Designing an antibody Fv against a Yersinia entomophaga tail fiber assembly protein

The target is a tail fiber assembly protein from Yersinia entomophaga, or possibly one domain of it. The site is mainly a loop at the C-terminal end of the sequence, where acidic and hydrophobic side chains sit close together.

Target sequence: GKFVKDPQYKIIKANAKKDDLISYALKKMKPLEFAEDLNISLGAVGPTLNDWKSYVIKLYETDTSADEIEWPLKPE

Starting Fv: VH: EVQLVESGGGLVQPGGSLRLSCAASGFSISSRRIHWVRQAPGKGLEWVASIRPKKGTTSYADSVKGRFTISADTSKNTAYLQMNSLRAEDTAVYYCARYGIYESDGGSSYYLDYWGQGTLVTVSS VL: DIQMTQSPSSLSASVGDRVTITCRASQSIYSALAWYQQKPGSAPSLLIYSASTLQSGVPSRFSGSRSGTDFTLTISSLQPEDFATYYCQQGKDPPRATFGQGTKVEIK

Predicted complex (target, then binder):
Amino acid sequence: GKFVKDPQYKIIKANAKKDDLISYALKKMKPLEFAEDLNISLGAVGPTLNDWKSYVIKLYETDTSADEIEWPLKPE
Amino acid sequence: EVQLVESGGGLVQPGGSLRLSCAASGFSISSRRIHWVRQAPGKGLEWVASIRPKKGTTSYADSVKGRFTISADTSKNTAYLQMNSLRAEDTAVYYCARYGIYESDGGSSYYLDYWGQGTLVTVSS
Amino acid sequence: DIQMTQSPSSLSASVGDRVTITCRASQSIYSALAWYQQKPGSAPSLLIYSASTLQSGVPSRFSGSRSGTDFTLTISSLQPEDFATYYCQQGKDPPRATFGQGTKVEIK
Repeated sequence: GKFVKDPQYKIIKANAKKDDLISYALKKMKPLEFAEDLNISLGAVGPTLNDWKSYVIKLYETDTSADEIEWPLKPE
Repeated sequence: EVQLVESGGGLVQPGGSLRLSCAASGFSISSRRIHWVRQAPGKGLEWVASIRPKKGTTSYADSVKGRFTISADTSKNTAYLQMNSLRAEDTAVYYCARYGIYESDGGSSYYLDYWGQGTLVTVSS
Repeated sequence: DIQMTQSPSSLSASVGDRVTITCRASQSIYSALAWYQQKPGSAPSLLIYSASTLQSGVPSRFSGSRSGTDFTLTISSLQPEDFATYYCQQGKDPPRATFGQGTKVEIK
């Protein structure tokens, strides 16, 4: 069966998690990008656009085929 | 049983060179980050360098950049620390250690779960 | 770079005392904090990872906690074998493994 101790299944699940996290980060970035484009100050204390960009790059570079996957920490 | 065994320490003159070895058993070094941490006599722990052998990526403390080189030979399951242009302040016990990984909802975090016994480097005229 | 500030640098206590050691990170590291024990002449050994999770084989008198960027190691009832130096270490930024300055615990 494909689900028990199948390395391919583990990689597929990890890639799905990676895609979900990238999508989450891009959604968080969109208002910050619009504010920057429109020169609007949101006044919020929280992750900057650069914090989210760095996180997305770290996610993109994450080796999901590794025995122990190194997930970057979400910005807070 | 996970083990890390350092070797290659000794007495060397300022400006000299030494190569330390960290032989791993019980796991593949290609699966983990390997670190060198040193401790000068009577002092605290100081991180020196790390390598991710699978990717070949390395990082160094400012105090050793340009003088020390970390490397790994996965076929021998061994990491190395090449130390050049040694100074008196490099005198220390040098430990190698392995990162373990703890996953949470926010991502991965890291801790040094296994340490070697250390090898003494003395830099003295 | 993340800096770890540990206090006190040393303390003296009697067997049975409650001992508290603190560590502050210069920025948020979430719960990516480990505690190590080092006895004289030996390599450090892991006590606690992820701020509060005890490593296998570590006695339950050891505990860790987090409040923001402040982290605490507590020994609820000090034993003679707990004479050692204790270090915190940030585990958020995996190329690096930054340590606190250490706390030497001496038995009165």

All structures and outcomes here are computed, so experiments could tell a different story. HC and LC mark the binder's heavy and light chains, each numbered sequentially. Each variant is compared with the parent sequence, meaning the best design so far.

At the start, HC R32 forms a salt bridge with target E68, HC R33 and R52 with target E70, and HC K54 with target D63. CDR-H3 hydrogen bonds to the target loop's backbone, while LC Y30 and K92 rest against target L73.

The first variant, LC A32->S in CDR-L1, leaves predicted affinity about the same. Alanine has no steady target contact and serine only grazes target L73, apparently too little to matter. Alanine stays.

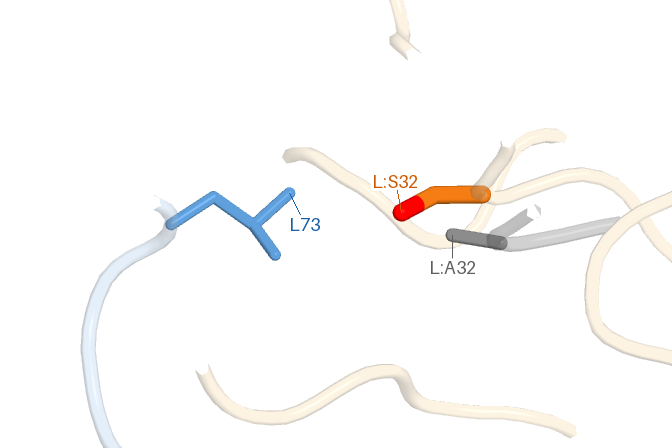
LC A32->S near target L73, with the old side chain gray, the new one orange and target residues blue. Here and below, any dashes link polar atoms that lie close in one sampled model; the text follows the consensus of the predictions, so the two can differ.

Combining HC R52->E in CDR-H2 with HC S108->D in CDR-H3 decreases predicted affinity. In the parent sequence, the arginine pairs with target E70, while the serine hydrogen bonds to the backbone of target I69 and W71. The variant cannot be placed reliably. Repulsion between the new carboxylates and the acidic loop is plausible, though neither replacement can be blamed individually.

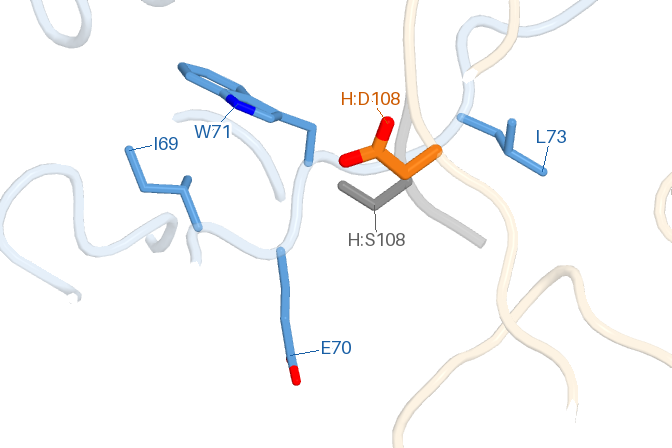
HC S108->D with target I69, E70, W71 and L73.

HC I101->Y in CDR-H3 comes out behind in the prediction. Isoleucine lies against target E68. The larger ring may not fit there, but the modelled complex is too uncertain to confirm that.

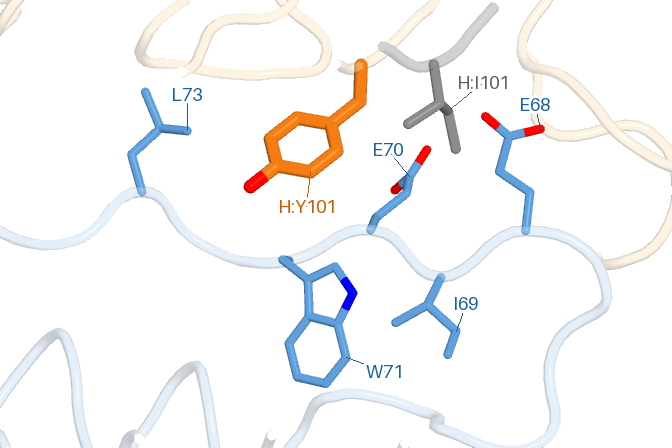
HC I101->Y with target E68 through W71 and L73.

With HC Y110->F in CDR-H3, the prediction is essentially level. Both rings sit against target E70, suggesting that the hydroxyl adds little in this background. Tyrosine is retained.

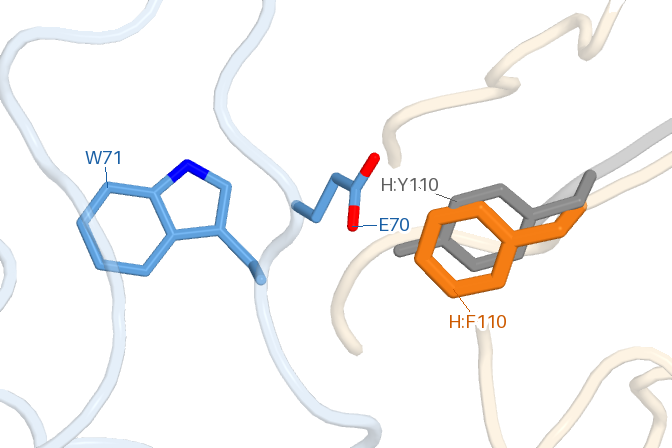
HC Y110->F beside target E70 and W71.

LC Y30->V in CDR-L1 makes little difference to predicted affinity. Valine keeps tyrosine's packing against target L73 and E76 but loses its hydrogen bonds to the backbone of target K74 and E76. Packing may therefore be this position's main job. The parent sequence is unchanged.

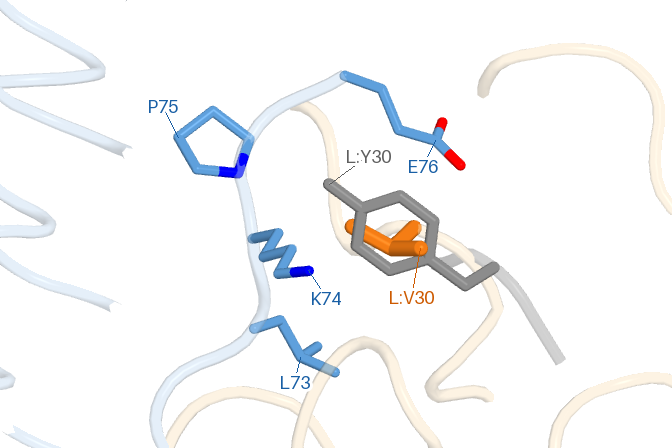
LC Y30->V alongside target L73 through E76.

The variant with HC R52->S and HC S108->N comes out behind in the prediction. It has no dependable bound structure, so the new contacts are unknown. Both new residues are neutral, which suggests that this pair of positions needs more than an absence of repulsion. The salt bridge to target E70, the small serine's fit against the target backbone, or both may matter.

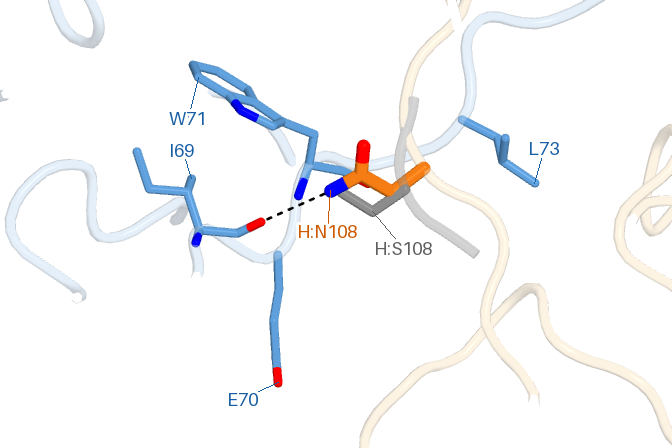
HC S108->N with target I69, E70, W71 and L73.

When HC R32->K in CDR-H1 accompanies HC G106->E in CDR-H3, predicted affinity increases. Lysine preserves the salt bridge to target E68 and also packs against that residue. Glutamate keeps glycine's backbone-to-backbone hydrogen bond with target K74, whose positive charge may suit it, although no salt bridge appears. The two contributions cannot be separated, and both replacements enter the parent sequence.

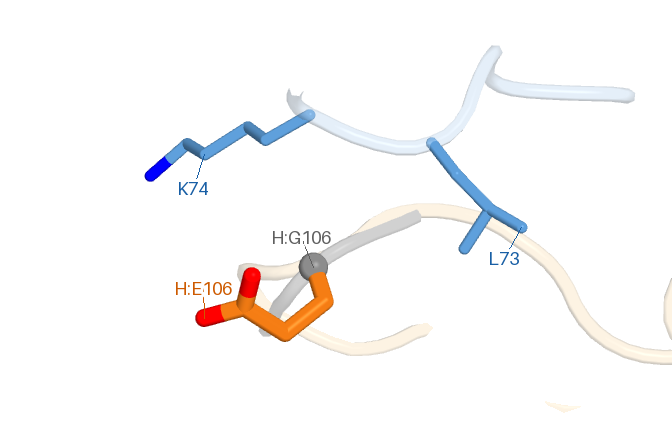
HC G106->E near target L73 and K74.

HC D105->E in CDR-H3 roughly ties with the new parent sequence in the prediction. Aspartate's backbone hydrogen bond to target K74 gives way to a glancing contact at no evident cost. Aspartate stays.

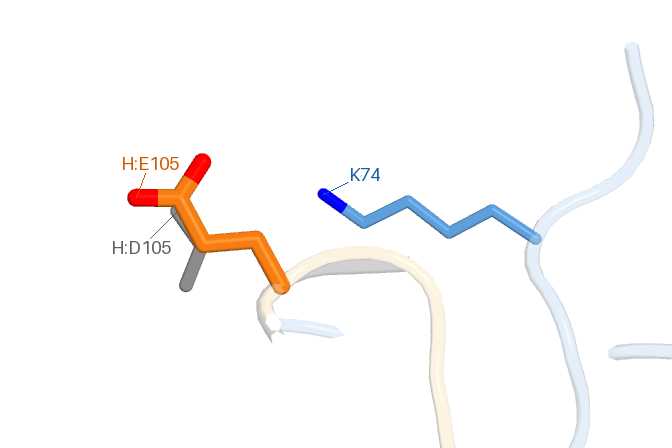
HC D105->E beside target K74.

For HC Y99->N in CDR-H3, predicted affinity decreases. Tyrosine only brushes target E68, asparagine makes no lasting contact, and HC I101 gains packing against target E70. These changes do not readily explain the loss; perhaps the ring supports the shape of CDR-H3.

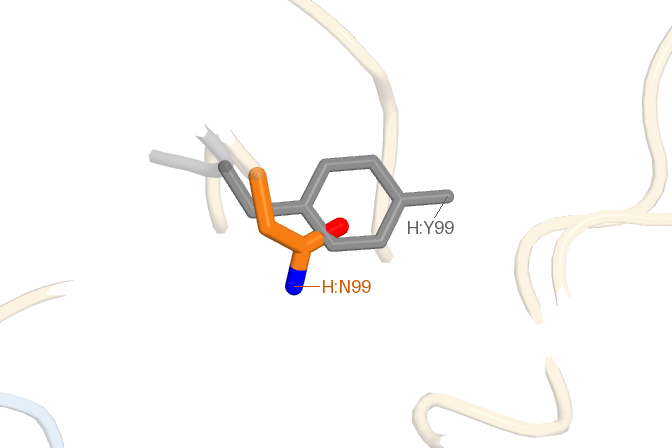
HC Y99->N, with no target residue close enough to draw.

HC D105->S comes out far behind in the prediction. Aspartate makes a backbone hydrogen bond to target K74, whereas the serine variant has no trustworthy placement. Since glutamate gives up that bond without penalty, the contacts leave this large drop unexplained.

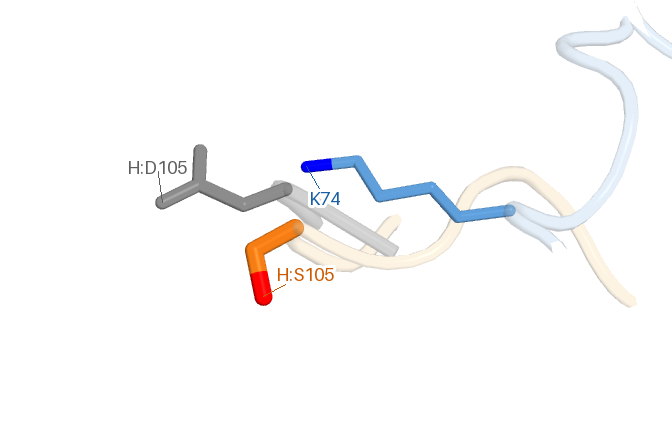
HC D105->S beside target K74.

LC K92->I in CDR-L3 increases predicted affinity and is carried forward. Both residues pack against target L73, but a branched hydrocarbon probably suits leucine better than a flexible, charged side chain does. HC E103 also gains packing and a hydrogen bond to the backbone at target I69, which may contribute.

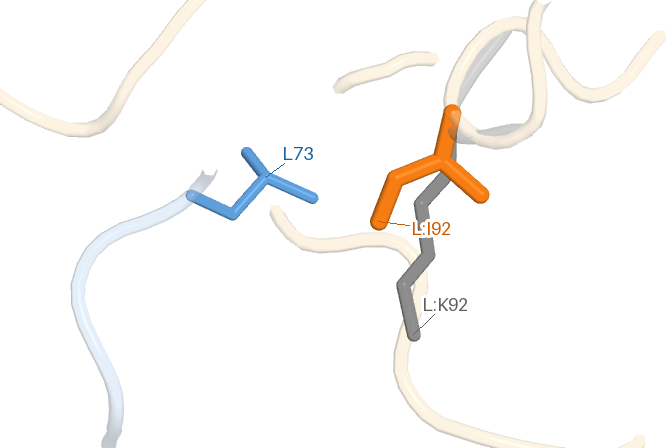
LC K92->I beside target L73.

HC S109->Y in CDR-H3 comes out ahead in the prediction and joins the parent sequence. Serine has no steady target contact, while tyrosine reaches target L73, plausibly burying more of it alongside LC Y30 and I92. Meanwhile, HC E103 exchanges its contacts with target I69 for a salt bridge to target K17, on a helix.

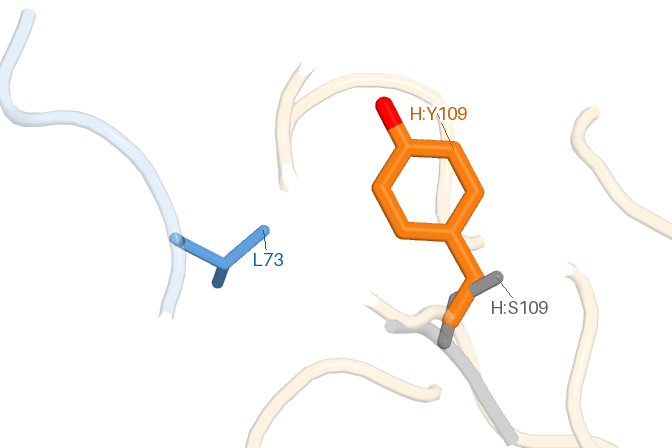
HC S109->Y beside target L73.

Together, HC S31->K in CDR-H1 and LC Y30->S decrease predicted affinity. Lysine turns faint contacts with target D67 and E68 into a salt bridge with D67. However, serine only skims target L73, giving up tyrosine's packing and its hydrogen bond to the target K74 backbone. HC E103 also trades target K17 for the backbone of target I69. Given that valine is tolerated at LC position 30, lost packing is a reasonable suspect, though this variant does not isolate it.

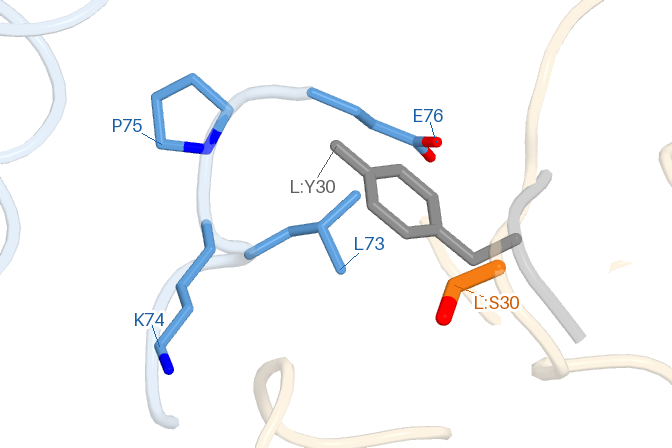
LC Y30->S alongside target L73 through E76.

Pairing HC K54->Y in CDR-H2 with HC D105->N leaves predicted affinity about where it is. Tyrosine replaces the salt bridge to target D63 with a hydrogen bond and packs against target D63 and A66, while asparagine keeps the backbone bond to target K74. Elsewhere, HC S31 and R52 gain packing, but hydrogen bonds from HC S108 to target I69 and HC Y110 to target E70 disappear. Gains and losses may cancel, and neither replacement is kept.

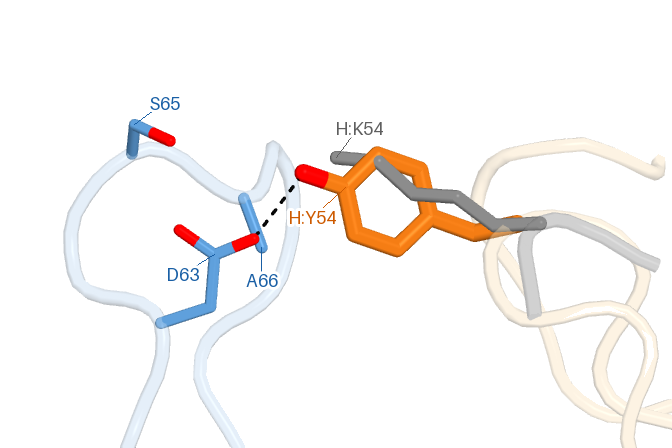
HC K54->Y with target D63, S65 and A66.

With HC Y110->I, predicted affinity decreases sharply. Tyrosine packs against and, in this parent sequence, hydrogen bonds to target E70, while isoleucine holds no steady contact. HC K54 also loses its salt bridge to target D63. New contacts elsewhere, including a salt bridge from LC R66 to target E76, do not compensate. Considering the phenylalanine result, the aromatic ring seems to be what counts.

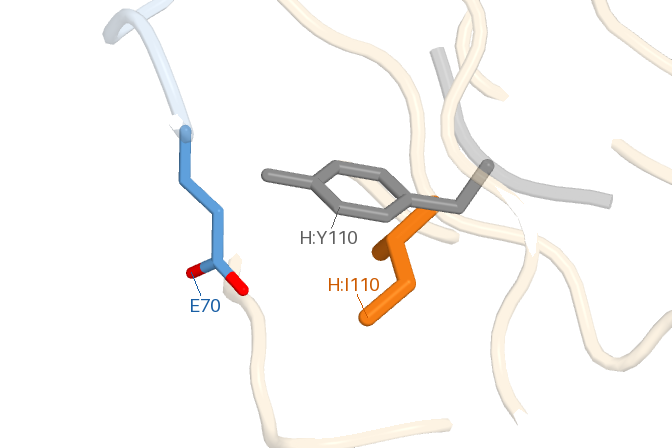
HC Y110->I near target E70.

The best design overall carries HC R32->K, HC G106->E, HC S109->Y and LC K92->I. It comes out far ahead of the starting Fv in the prediction, with a confidently modelled interface.

Final Fv: VH: EVQLVESGGGLVQPGGSLRLSCAASGFSISSKRIHWVRQAPGKGLEWVASIRPKKGTTSYADSVKGRFTISADTSKNTAYLQMNSLRAEDTAVYYCARYGIYESDEGSYYYLDYWGQGTLVTVSS VL: DIQMTQSPSSLSASVGDRVTITCRASQSIYSALAWYQQKPGSAPSLLIYSASTLQSGVPSRFSGSRSGTDFTLTISSLQPEDFATYYCQQGIDPPRATFGQGTKVEIK

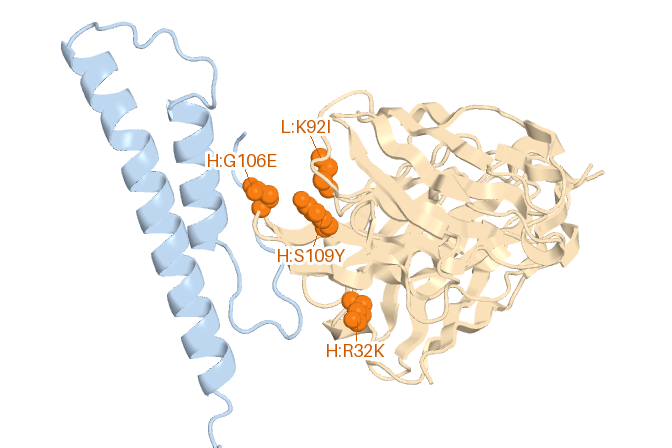
The final complex, with the target pale blue, the binder pale orange and side chains that differ from the start as orange spheres.

Against this target, the predictions favor positive side chains facing the acidic part of the loop: HC K32 at target E68, and HC R33 and R52 at target E70. HC K54 at target D63 looks more negotiable. They also favor a CDR-H3 that hydrogen bonds along the target backbone through HC E106 and the small HC S108, with HC E103 reaching target W71 and K17. Packing is best served by isoleucine at HC 101, an aromatic ring at HC 110, and hydrophobic surfaces around target L73 from HC Y109, LC Y30 and LC I92.

The predictions argue against acidic or small polar replacements at HC 52 and 108 together, tyrosine at HC 101, isoleucine at HC 110 and possibly serine at LC 30. They also disfavor asparagine at HC 99 and especially serine at HC 105, so a side chain with little direct target contact is not necessarily free to change.